Engineer: The target is the protein with UniProt accession P30636: MSKKLKPFEILEDSCASVCIWLNGEPTAISNRAENLWNKAKYRVATDGAVNEILKRKSFVEWPHIICGDFDSINKQIDTKNAKVVHLPDQDYTDLSKSVQWCLEQKTLTSWEFENIVVLGGLNGRFDHTMSTLSSLIRFVDSQTPVIVLDSRNLVLAVPTGDSNLDVNLEMTTKMCGIIPIVQKETIVSSIGLKYEMENLALEFGKLISTSNEVTTSQVFLKSSSSLIFSIELENWVYKLDSL

The starting nanobody binder is: EVQLVESGGGLVQPGRSLTLSCAASGFTFSSYYYGWYRQAPGKQRELVAAIYSGGKLYADSVKGRFTISRDNAKNSIYLQMNSLRPEDTALYYCATYTRGEWSESGYDYWGQGTQVTVSS

Here is the predicted structure of the unmutated complex.
């Protein structure tokens, strides 16, 4: 059965999303990310993100939820009117715990949303970036898509089997990568890429697809394992200036 | 010593077909990544098609018109080019990667090239 993936819906005005501000890396947050945060139906900040949100208080809305383990004295956080959620499990990352909690709100409360958008997690410490990718794979089969975004990148996991990926060609440079990060050989076929694959074996440490390009607004991927798909976002400021 | 020798290029009219051949020698043929590349005048060399362990990769500009294949018994790689267009005019190279982990920039061996010209 084919999965429909619509990762650019998070950039549409009518999309109901949860937005998670994962951590406070200041160079990861763009005007696009700030707008996504402000328009989100539910705003969830991890405790590590609160100081960066405070620095940007003239530009970004306060979180609805502040979550984290809160066991450390360095977590004397002024939460104001945000609901505080204690997520103490040390066996899971902040991202995995935050996503899981949000998904549970669909069944435990009246939360209604179509996507989870994560800000942060692609910059700063590199091991945190790897952890972000691990969490994307962990949630690849969720009914609610999880999408990570920074100033230049939109990143999601693609499940095993057949997937149809909707791409808004106006919002991207079209440069993309298909990364076989699961620790086994991944056989891929595709339609809608500059370099199309027919049962091509990809494997981290052997062959990966970087510097590929989407050529259509509908990209088909067939994969024997979960993949990371990354696509570079268009920067309208540079595009208007670089004629 | 490792050698790749292309053949089958020529002058053809638009809409016609050609088959390029690449004869490989000097190594174990079935274990390697093989690619067809082309370079048109004034342009950078670009990957056209590749084959590895039964899997294939095609540039979208040639998908459905070109087919890569190999014959292990003859140590040969082929590019069947159908419905040729003037923009397919280029020098076509066969290349292989035989060392360690694959690198997009580090093909080990290249043929001399065979010219394909599509014009009325």
């Amino acid at each position: 059965m084919s999965k429909k993936l619509k990762p650019f819906e998070i950039l549409e005005d009518s999309c109901a999303s949860v937005c998670i501000w994962l951590n406070g890396e200041p160079t990861a947050i763009s005007n696009r990310a700030e707008n996504l945060w402000n328009k989100a139906k539910y705003r969830v900040a991890t405790d590590g993100a609160v100081n960066e949100i405070l620095k940007r208080k003239s530009f970004v809305e306060w979180p609805h939820i502040i979550c984290g383990d809160f066991d450390s004295i360095n977590k004397q956080i002024d939460t104001k009117n945000a609901k505080v959620v204690h997520l103490p499990d040390q066996d899971y990352t902040d991202l995995s715990k935050s996503v899981q909690w949000c998904l549970e709100q669909k069944t435990l409360t009246s939360w209604e949303f179509e996507n989870i958008v994560v800000l942060g997690g692609l910059n700063g410490r590199f091991d945190h970036t790897m952890s972000t990718l691990s969490s994307l794979i962990r949630f690849v089969d969720s009914q609610t898509p999880v999408i990570v975004l920074d100033s230049r990148n939109l990143v999601l996991a693609v499940p095993t089997g057949d997937s149809n990926l909707d791409v808004n060609l106006e919002m991207t440079t079209k440069m993309c990568g298909i990364i076989p990060i699961v620790q086994k050989e991944t056989i891929v076929s595709s339609i809608g890429l500059k370099y199309e694959m027919e049962n091509l074996a990809l494997e981290f440490g052997k062959l990966i697809s970087t510097s590929n390009e989407v050529t259509t607004s509908q990209v088909f991927l067939k994969s024997s394992s979960s993949l990371i798909f990354s696509i570079e976002l268009e920067n309208w400021v540079y595009k208007l200036d670089s004629l | 010593e490792v050698q790749l020798v292309e053949s089958g290029g020529g002058l053809v009219q638009p809409g016609r077909s050609l088959t390029l051949s690449c004869a490989a020698s000097g190594f174990t043929f079935s274990s390697y990544y093989y690619g067809w590349y082309r370079q048109a005048p004034g342009k950078q060399r670009e990957l056209v098609a590749a084959i590895y362990s039964g899997g294939k990769l095609y540039a979208d500009s040639v998908k459905g018109r070109f087919t890569i294949s190999r014959d292990n018994a003859k140590n040969s790689i082929y590019l069947q080019m159908n419905s040729l267009r003037p923009e397919d005019t280029a020098l076509y190279y066969c290349a292989t990667y035989t060392r360690g982990e694959w690198s997009e920039s580090g093909y080990d061996y290249w043929g001399q090239g065979t010219q394909v010209t599509v014009s009325s």

Analyst: All structures and binding outcomes here are computed predictions, so experiments might show something different.

Engineer: Numbering each chain sequentially, what's the verdict on the binder substitution p.Trp102Phe, in CDR3?

Analyst: The starting design has no reliable pose, so Trp102 has no assignable contacts. The prediction is unfavourable, with weaker binding. The variant isn't reliably placed either, leaving the cause unclear.

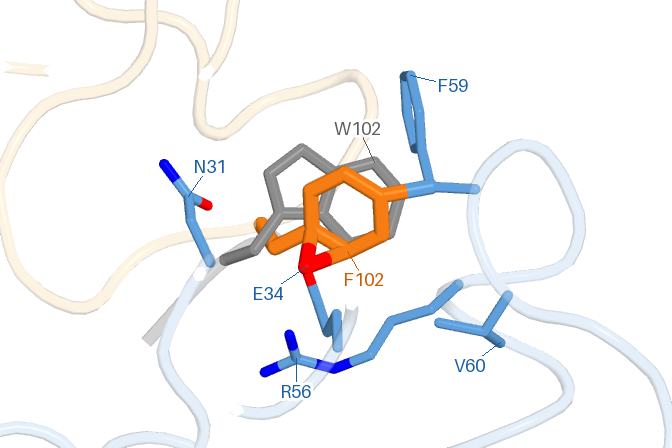
Binder p.Trp102Phe, old binder overlaid on the new pose, with the old side chain gray, the new orange, and target Asn31, Glu34, Arg56, Phe59 and Val60 blue. Throughout, dashed lines are the polar contacts of just the one model drawn; the text counts only contacts that most of the models share.

Engineer: Does p.Arg99Lys with p.Glu101Ser, both in CDR3, compromise binding relative to the start?

Analyst: Neither original residue has known partners. Yes, the pair compromises predicted binding, and no dependable pose emerges to explain why.

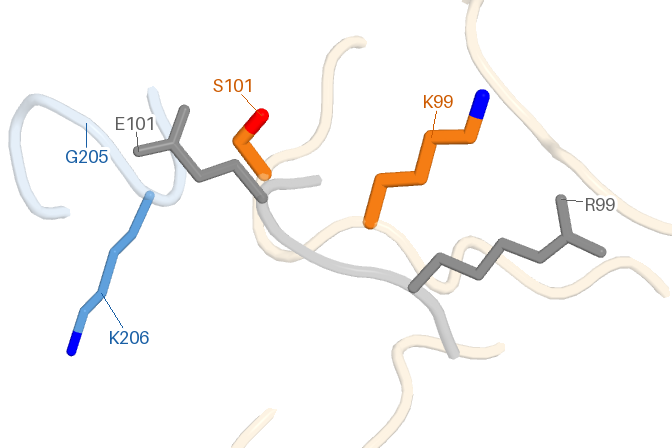
Binder p.Arg99Lys and p.Glu101Ser, with target Gly205 and Lys206.

Engineer: Would framework p.Lys63Arg with CDR3 p.Ser103Thr be a step backward?

Analyst: The old contacts are again unknown. Yes, modelled binding worsens. Placement stays uncertain, and the starting design remains the incumbent.

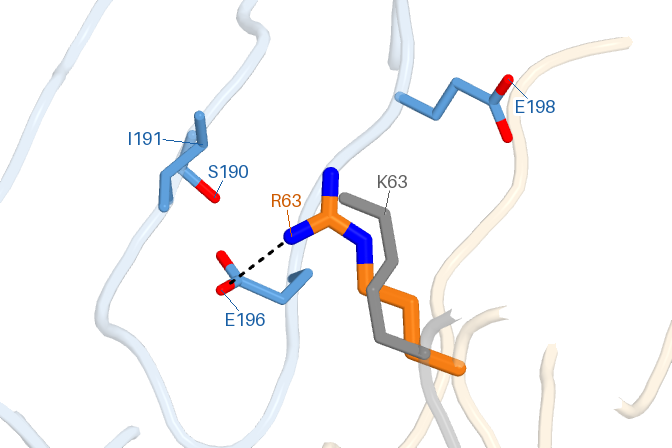
Binder p.Lys63Arg, with target Ser190, Ile191, Glu196 and Glu198.

Engineer: Is the variant with CDR2 p.Gly54Lys and CDR3 p.Ser103Val and p.Glu104Ser a weaker or stronger partner?

Analyst: There are no trustworthy earlier contacts to compare. It is predicted to be stronger and becomes the incumbent. A defined pose appears, yet none of the new residues touches the target consistently, so their contacts don't explain the gain.

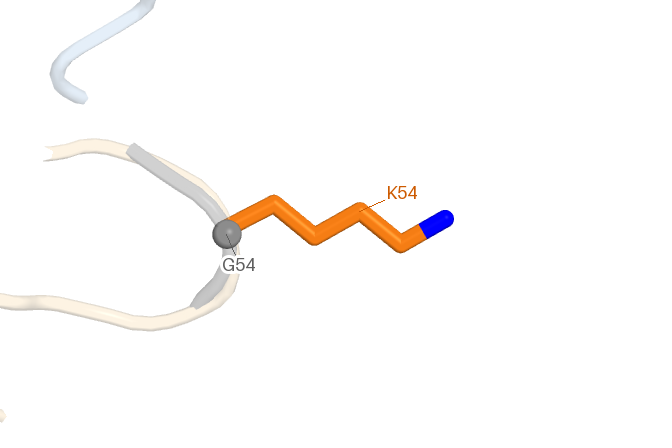
Binder p.Gly54Lys, with no target residue close enough to draw.

Engineer: Is binding enhanced by CDR2 p.Gly55Lys and p.Leu57His plus CDR3 p.Gly100Trp and p.Trp102Ala?

Analyst: Gly55 grazes target Glu198, Asn199 and Leu200, and Gly100 grazes target Lys206 and Leu207. Leu57 rests against target Tyr195, and Trp102 against target Ile208. No, predicted binding is greatly diminished. The defined pose is lost, perhaps through crowding at the glycines or lost hydrophobic contact, but no single substitution can be blamed.

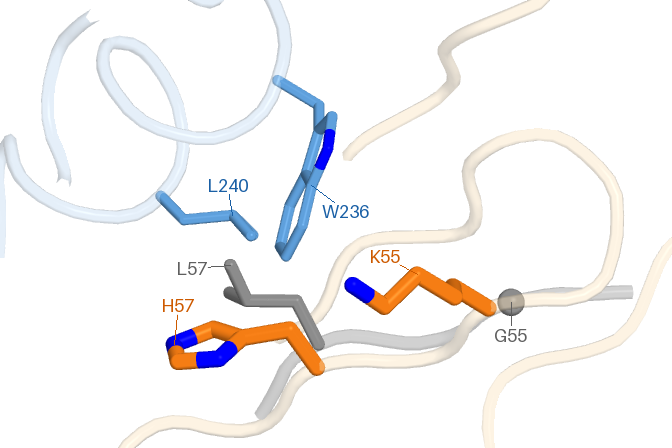
Binder p.Leu57His and p.Gly55Lys, old binder overlaid on the new pose, with target Trp236 and Leu240.

Engineer: Is it bad news to combine CDR1 p.Tyr34Met, CDR2 p.Lys54Gly, and CDR3 p.Thr98Phe and p.Val103Tyr?

Analyst: None of the outgoing residues holds a steady contact. No, it's mildly good news: predicted binding improves slightly, and all four carry forward. Gly54 brushes target Glu198. Tyr103 lies against target Tyr195, Thr210, Ser211 and Asn212, hydrogen-bonding to the backbone of the latter two. That may help, though this round can't separate it from Met34 and Phe98, which lack steady contacts.

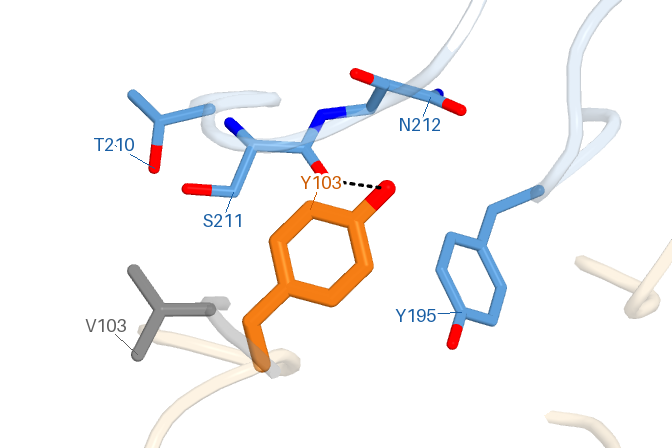
Binder p.Val103Tyr, with target Tyr195, Thr210, Ser211 and Asn212.

Engineer: What's the verdict on p.Gly55Leu alone?

Analyst: Gly55 lightly touches target Glu198, Asn199 and Leu200. The prediction is very unfavourable, with much weaker binding. No reliable pose remains. Glycine probably permits a close approach or backbone shape that larger residues can't.

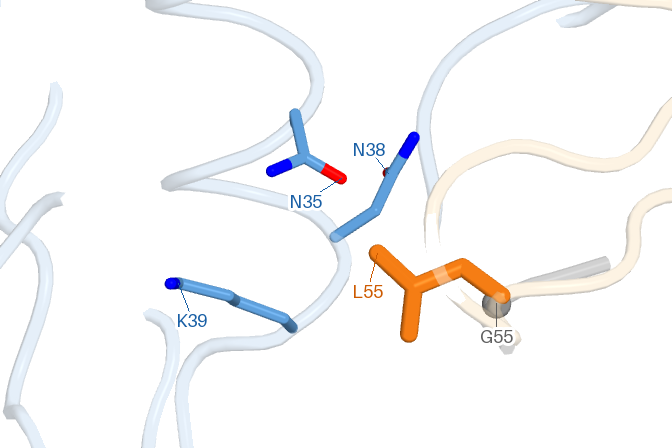
Binder p.Gly55Leu, old binder overlaid on the new pose, with target Asn35, Asn38 and Lys39.

Engineer: Would p.Thr96Arg, p.Phe98Ser and p.Tyr107Phe, all in CDR3, be a step backward?

Analyst: None of these positions engages the target consistently. Yes, predicted binding worsens sharply. The pose becomes uncertain, possibly because the loop changes shape, since direct contacts offer no explanation.

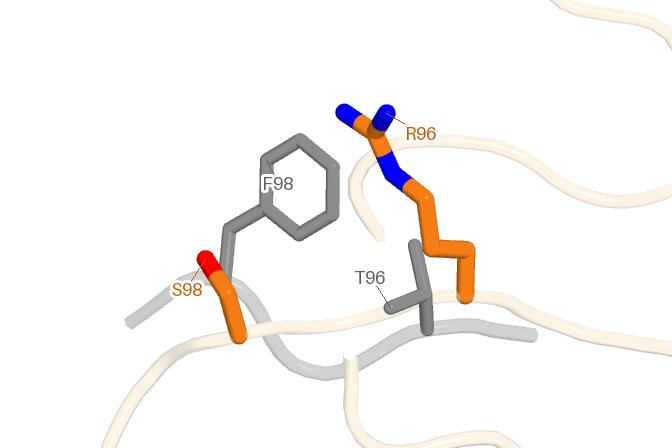
Binder p.Phe98Ser and p.Thr96Arg, with no target residue near enough to show.

Engineer: Does the CDR1 reversion p.Met34Tyr make a weaker or stronger partner?

Analyst: Met34 has no stable target contact. The variant is predicted to be far weaker, and loses its defined pose. Methionine may support the binding loops indirectly. An earlier incumbent docked with Tyr34, so the preference seems to depend on the surrounding sequence.

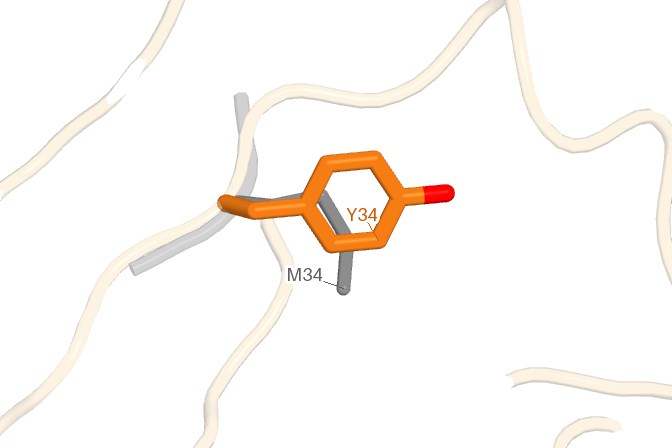
Binder p.Met34Tyr, old binder overlaid on the new pose, with no target residue within drawing range.

Engineer: Is binding enhanced by CDR2 p.Ala59Val with framework p.Lys63Arg?

Analyst: Ala59 sits against target Tyr195, and Lys63 forms a salt bridge with target Glu196. Yes, predicted binding is greatly enhanced, making this the incumbent. Val59 contacts target Lys194 and Tyr195, while Arg63 bridges to both target Glu196 and Glu198. Binder Arg99 now meets target Lys206, and binder Tyr103 loses its steady contacts. Extra nonpolar surface and arginine's broad charged group plausibly suit this strand. Neither is isolated, and Arg63 was part of an unfavourable pair earlier.

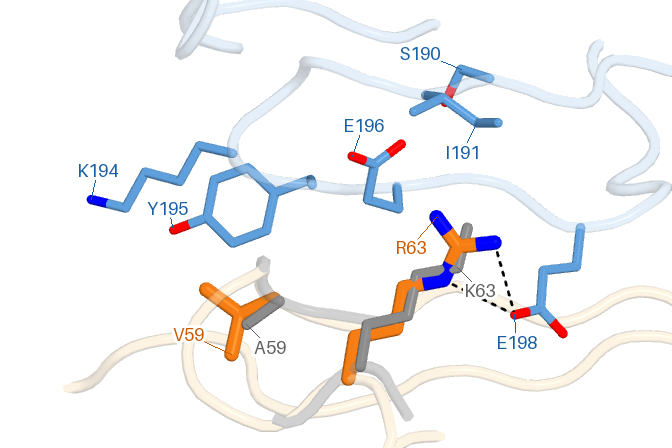
Binder p.Ala59Val and p.Lys63Arg, with target Lys194, Tyr195, Glu196 and Glu198.

Engineer: Do p.Gly54Lys, p.Tyr103Val and p.Tyr107Phe together compromise binding relative to the incumbent?

Analyst: Gly54 skims target Glu198, and neither CDR3 tyrosine has a steady partner. No, predicted binding roughly matches the incumbent, which stays. In a shifted pose, Lys54 touches target Ala201 and forms a salt bridge with target Glu185. Val103 meets target Leu200, Leu207 and Ser209, with a backbone hydrogen bond to Ile208. Losses may offset these gains, including binder Tyr33 leaving target Leu207 and binder Leu57 leaving target Leu200.

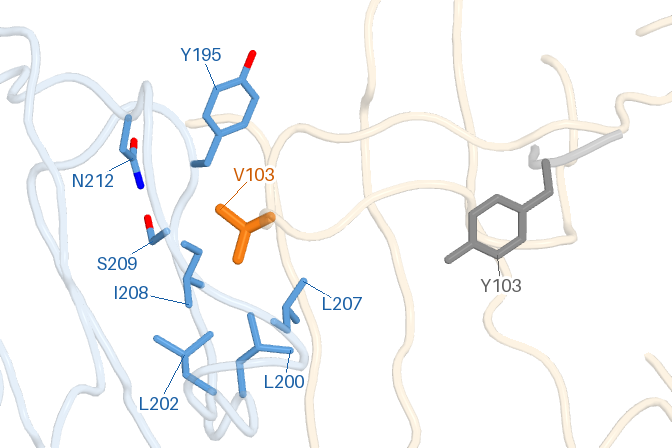
Binder p.Tyr103Val, old binder overlaid on the new pose, with target Tyr195, Leu200, Leu207, Ile208 and Ser209.

Engineer: Is p.Tyr103Ile, with the same p.Gly54Lys and p.Tyr107Phe, bad news?

Analyst: Again, only Gly54 starts with even a light contact. No, it's good news: predicted binding improves, and all three carry forward. The pose shifts, and Lys54 makes the same contacts plus a backbone hydrogen bond to target Ala201. Phe107 has no steady partner. Ile103 makes valine's contacts and also reaches target Tyr195 and Met197. Only this residue differs from the previous round, so its extra carbon probably fills the hydrophobic patch better.

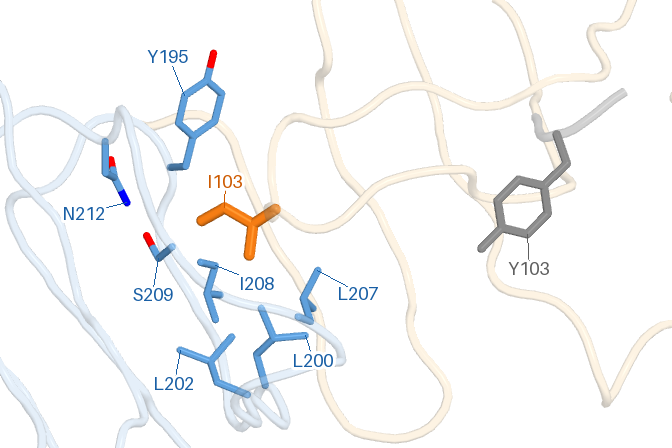
Binder p.Tyr103Ile, old binder overlaid on the new pose, with target Tyr195, Leu200, Leu207, Ile208 and Ser209.

Engineer: What's the verdict on p.Gly55Arg with p.Trp102Leu?

Analyst: Gly55 shares a backbone hydrogen bond with target Asn199, and Trp102 brushes target Leu207, Ile208 and Thr210. The result is very unfavourable, with much weaker predicted binding. The pose is no longer reliable, as with the other Gly55 replacements. That suggests little room there, although losing tryptophan may contribute.

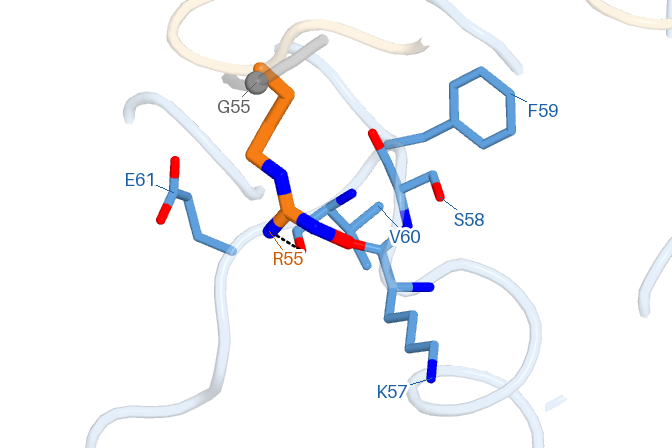
Binder p.Gly55Arg, old binder overlaid on the new pose, with target Lys57 through Glu61.

Engineer: Does CDR3 p.Ser104Pro compromise binding?

Analyst: Ser104 rests against target Tyr195. Yes, predicted binding suffers badly. Pro104 loses that contact, binder Tyr52 leaves target Leu200 and Leu207, and binder Lys54 no longer lies against target Glu185. Some contacts form elsewhere, but proline's rigid backbone probably distorts the fit.

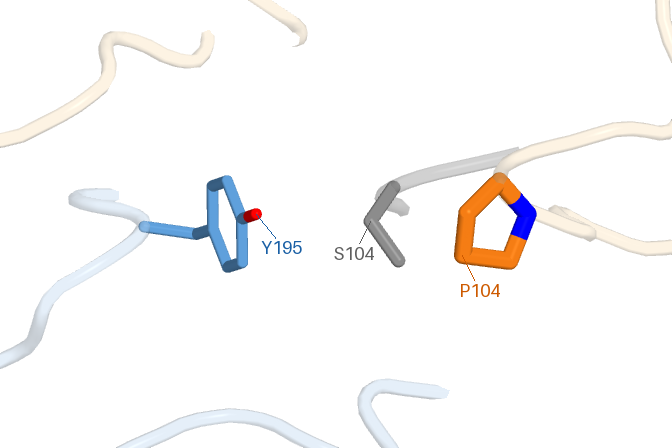
Binder p.Ser104Pro, with target Tyr195.

Engineer: Would CDR3 p.Thr96Arg alone be a step backward?

Analyst: Thr96 has no consistent target contact. Yes, modelled binding worsens. Arg96 finds no partner either. Binder Trp102 gains a hydrogen bond to target Thr210, but binder Lys56, Phe98 and Ile103 lose packing against target Glu198, Leu207 and Tyr195, respectively. A bulky charge at the loop's base may reposition it.

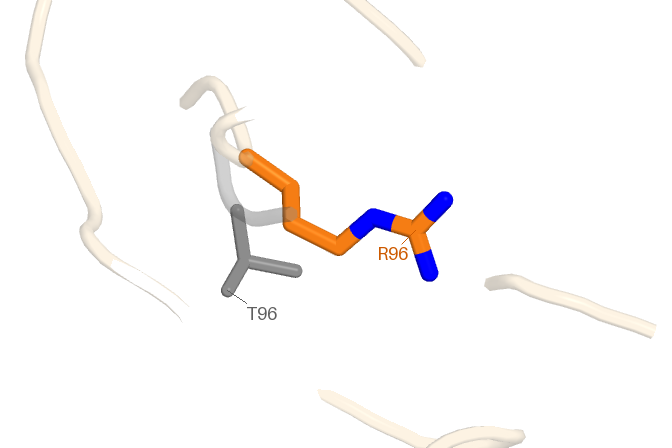
Binder p.Thr96Arg, with no target residue close enough to draw.

Engineer: Which design is best overall?

Analyst: The incumbent from round twelve, carrying p.Tyr34Met, p.Gly54Lys, p.Ala59Val, p.Lys63Arg, p.Thr98Phe, p.Ser103Ile, p.Glu104Ser and p.Tyr107Phe. It is predicted to bind far better than the start, with moderate confidence in its interface.

Its sequence is: EVQLVESGGGLVQPGRSLTLSCAASGFTFSSYYMGWYRQAPGKQRELVAAIYSKGKLYVDSVRGRFTISRDNAKNSIYLQMNSLRPEDTALYYCATYFRGEWISSGFDYWGQGTQVTVSS

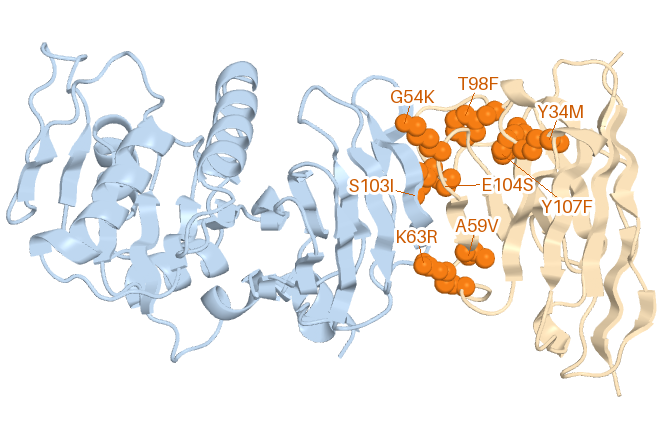
The whole final complex, target pale blue and binder pale orange, with side chains that differ from the start as orange spheres.

Engineer: What does this target want from a binder?

Analyst: The predictions favour backbone pairing along its strands and an adjoining loop. Binder Lys54, Gly55, Lys56, Tyr58 and Asp60 hydrogen-bond to target Ala201, Asn199, Glu198, Glu196 and Lys194, respectively, while binder Glu101 and Ile103 pair with target Ile208.

They also favour hydrophobic cover for target Tyr195, Leu200 and Leu207, with isoleucine preferred to valine at binder position 103, supported by Leu47, Tyr52, Leu57 and Phe98. Positive side chains at binder positions 54 and 63 complement target Glu185 and Glu196, though neither is tested alone.

They favour keeping binder Gly55, Met34 and Ser104, and avoiding bulk at 55, proline at 104, arginine at 96 and a return to tyrosine at 34, even though those last two positions make no steady contact with the target.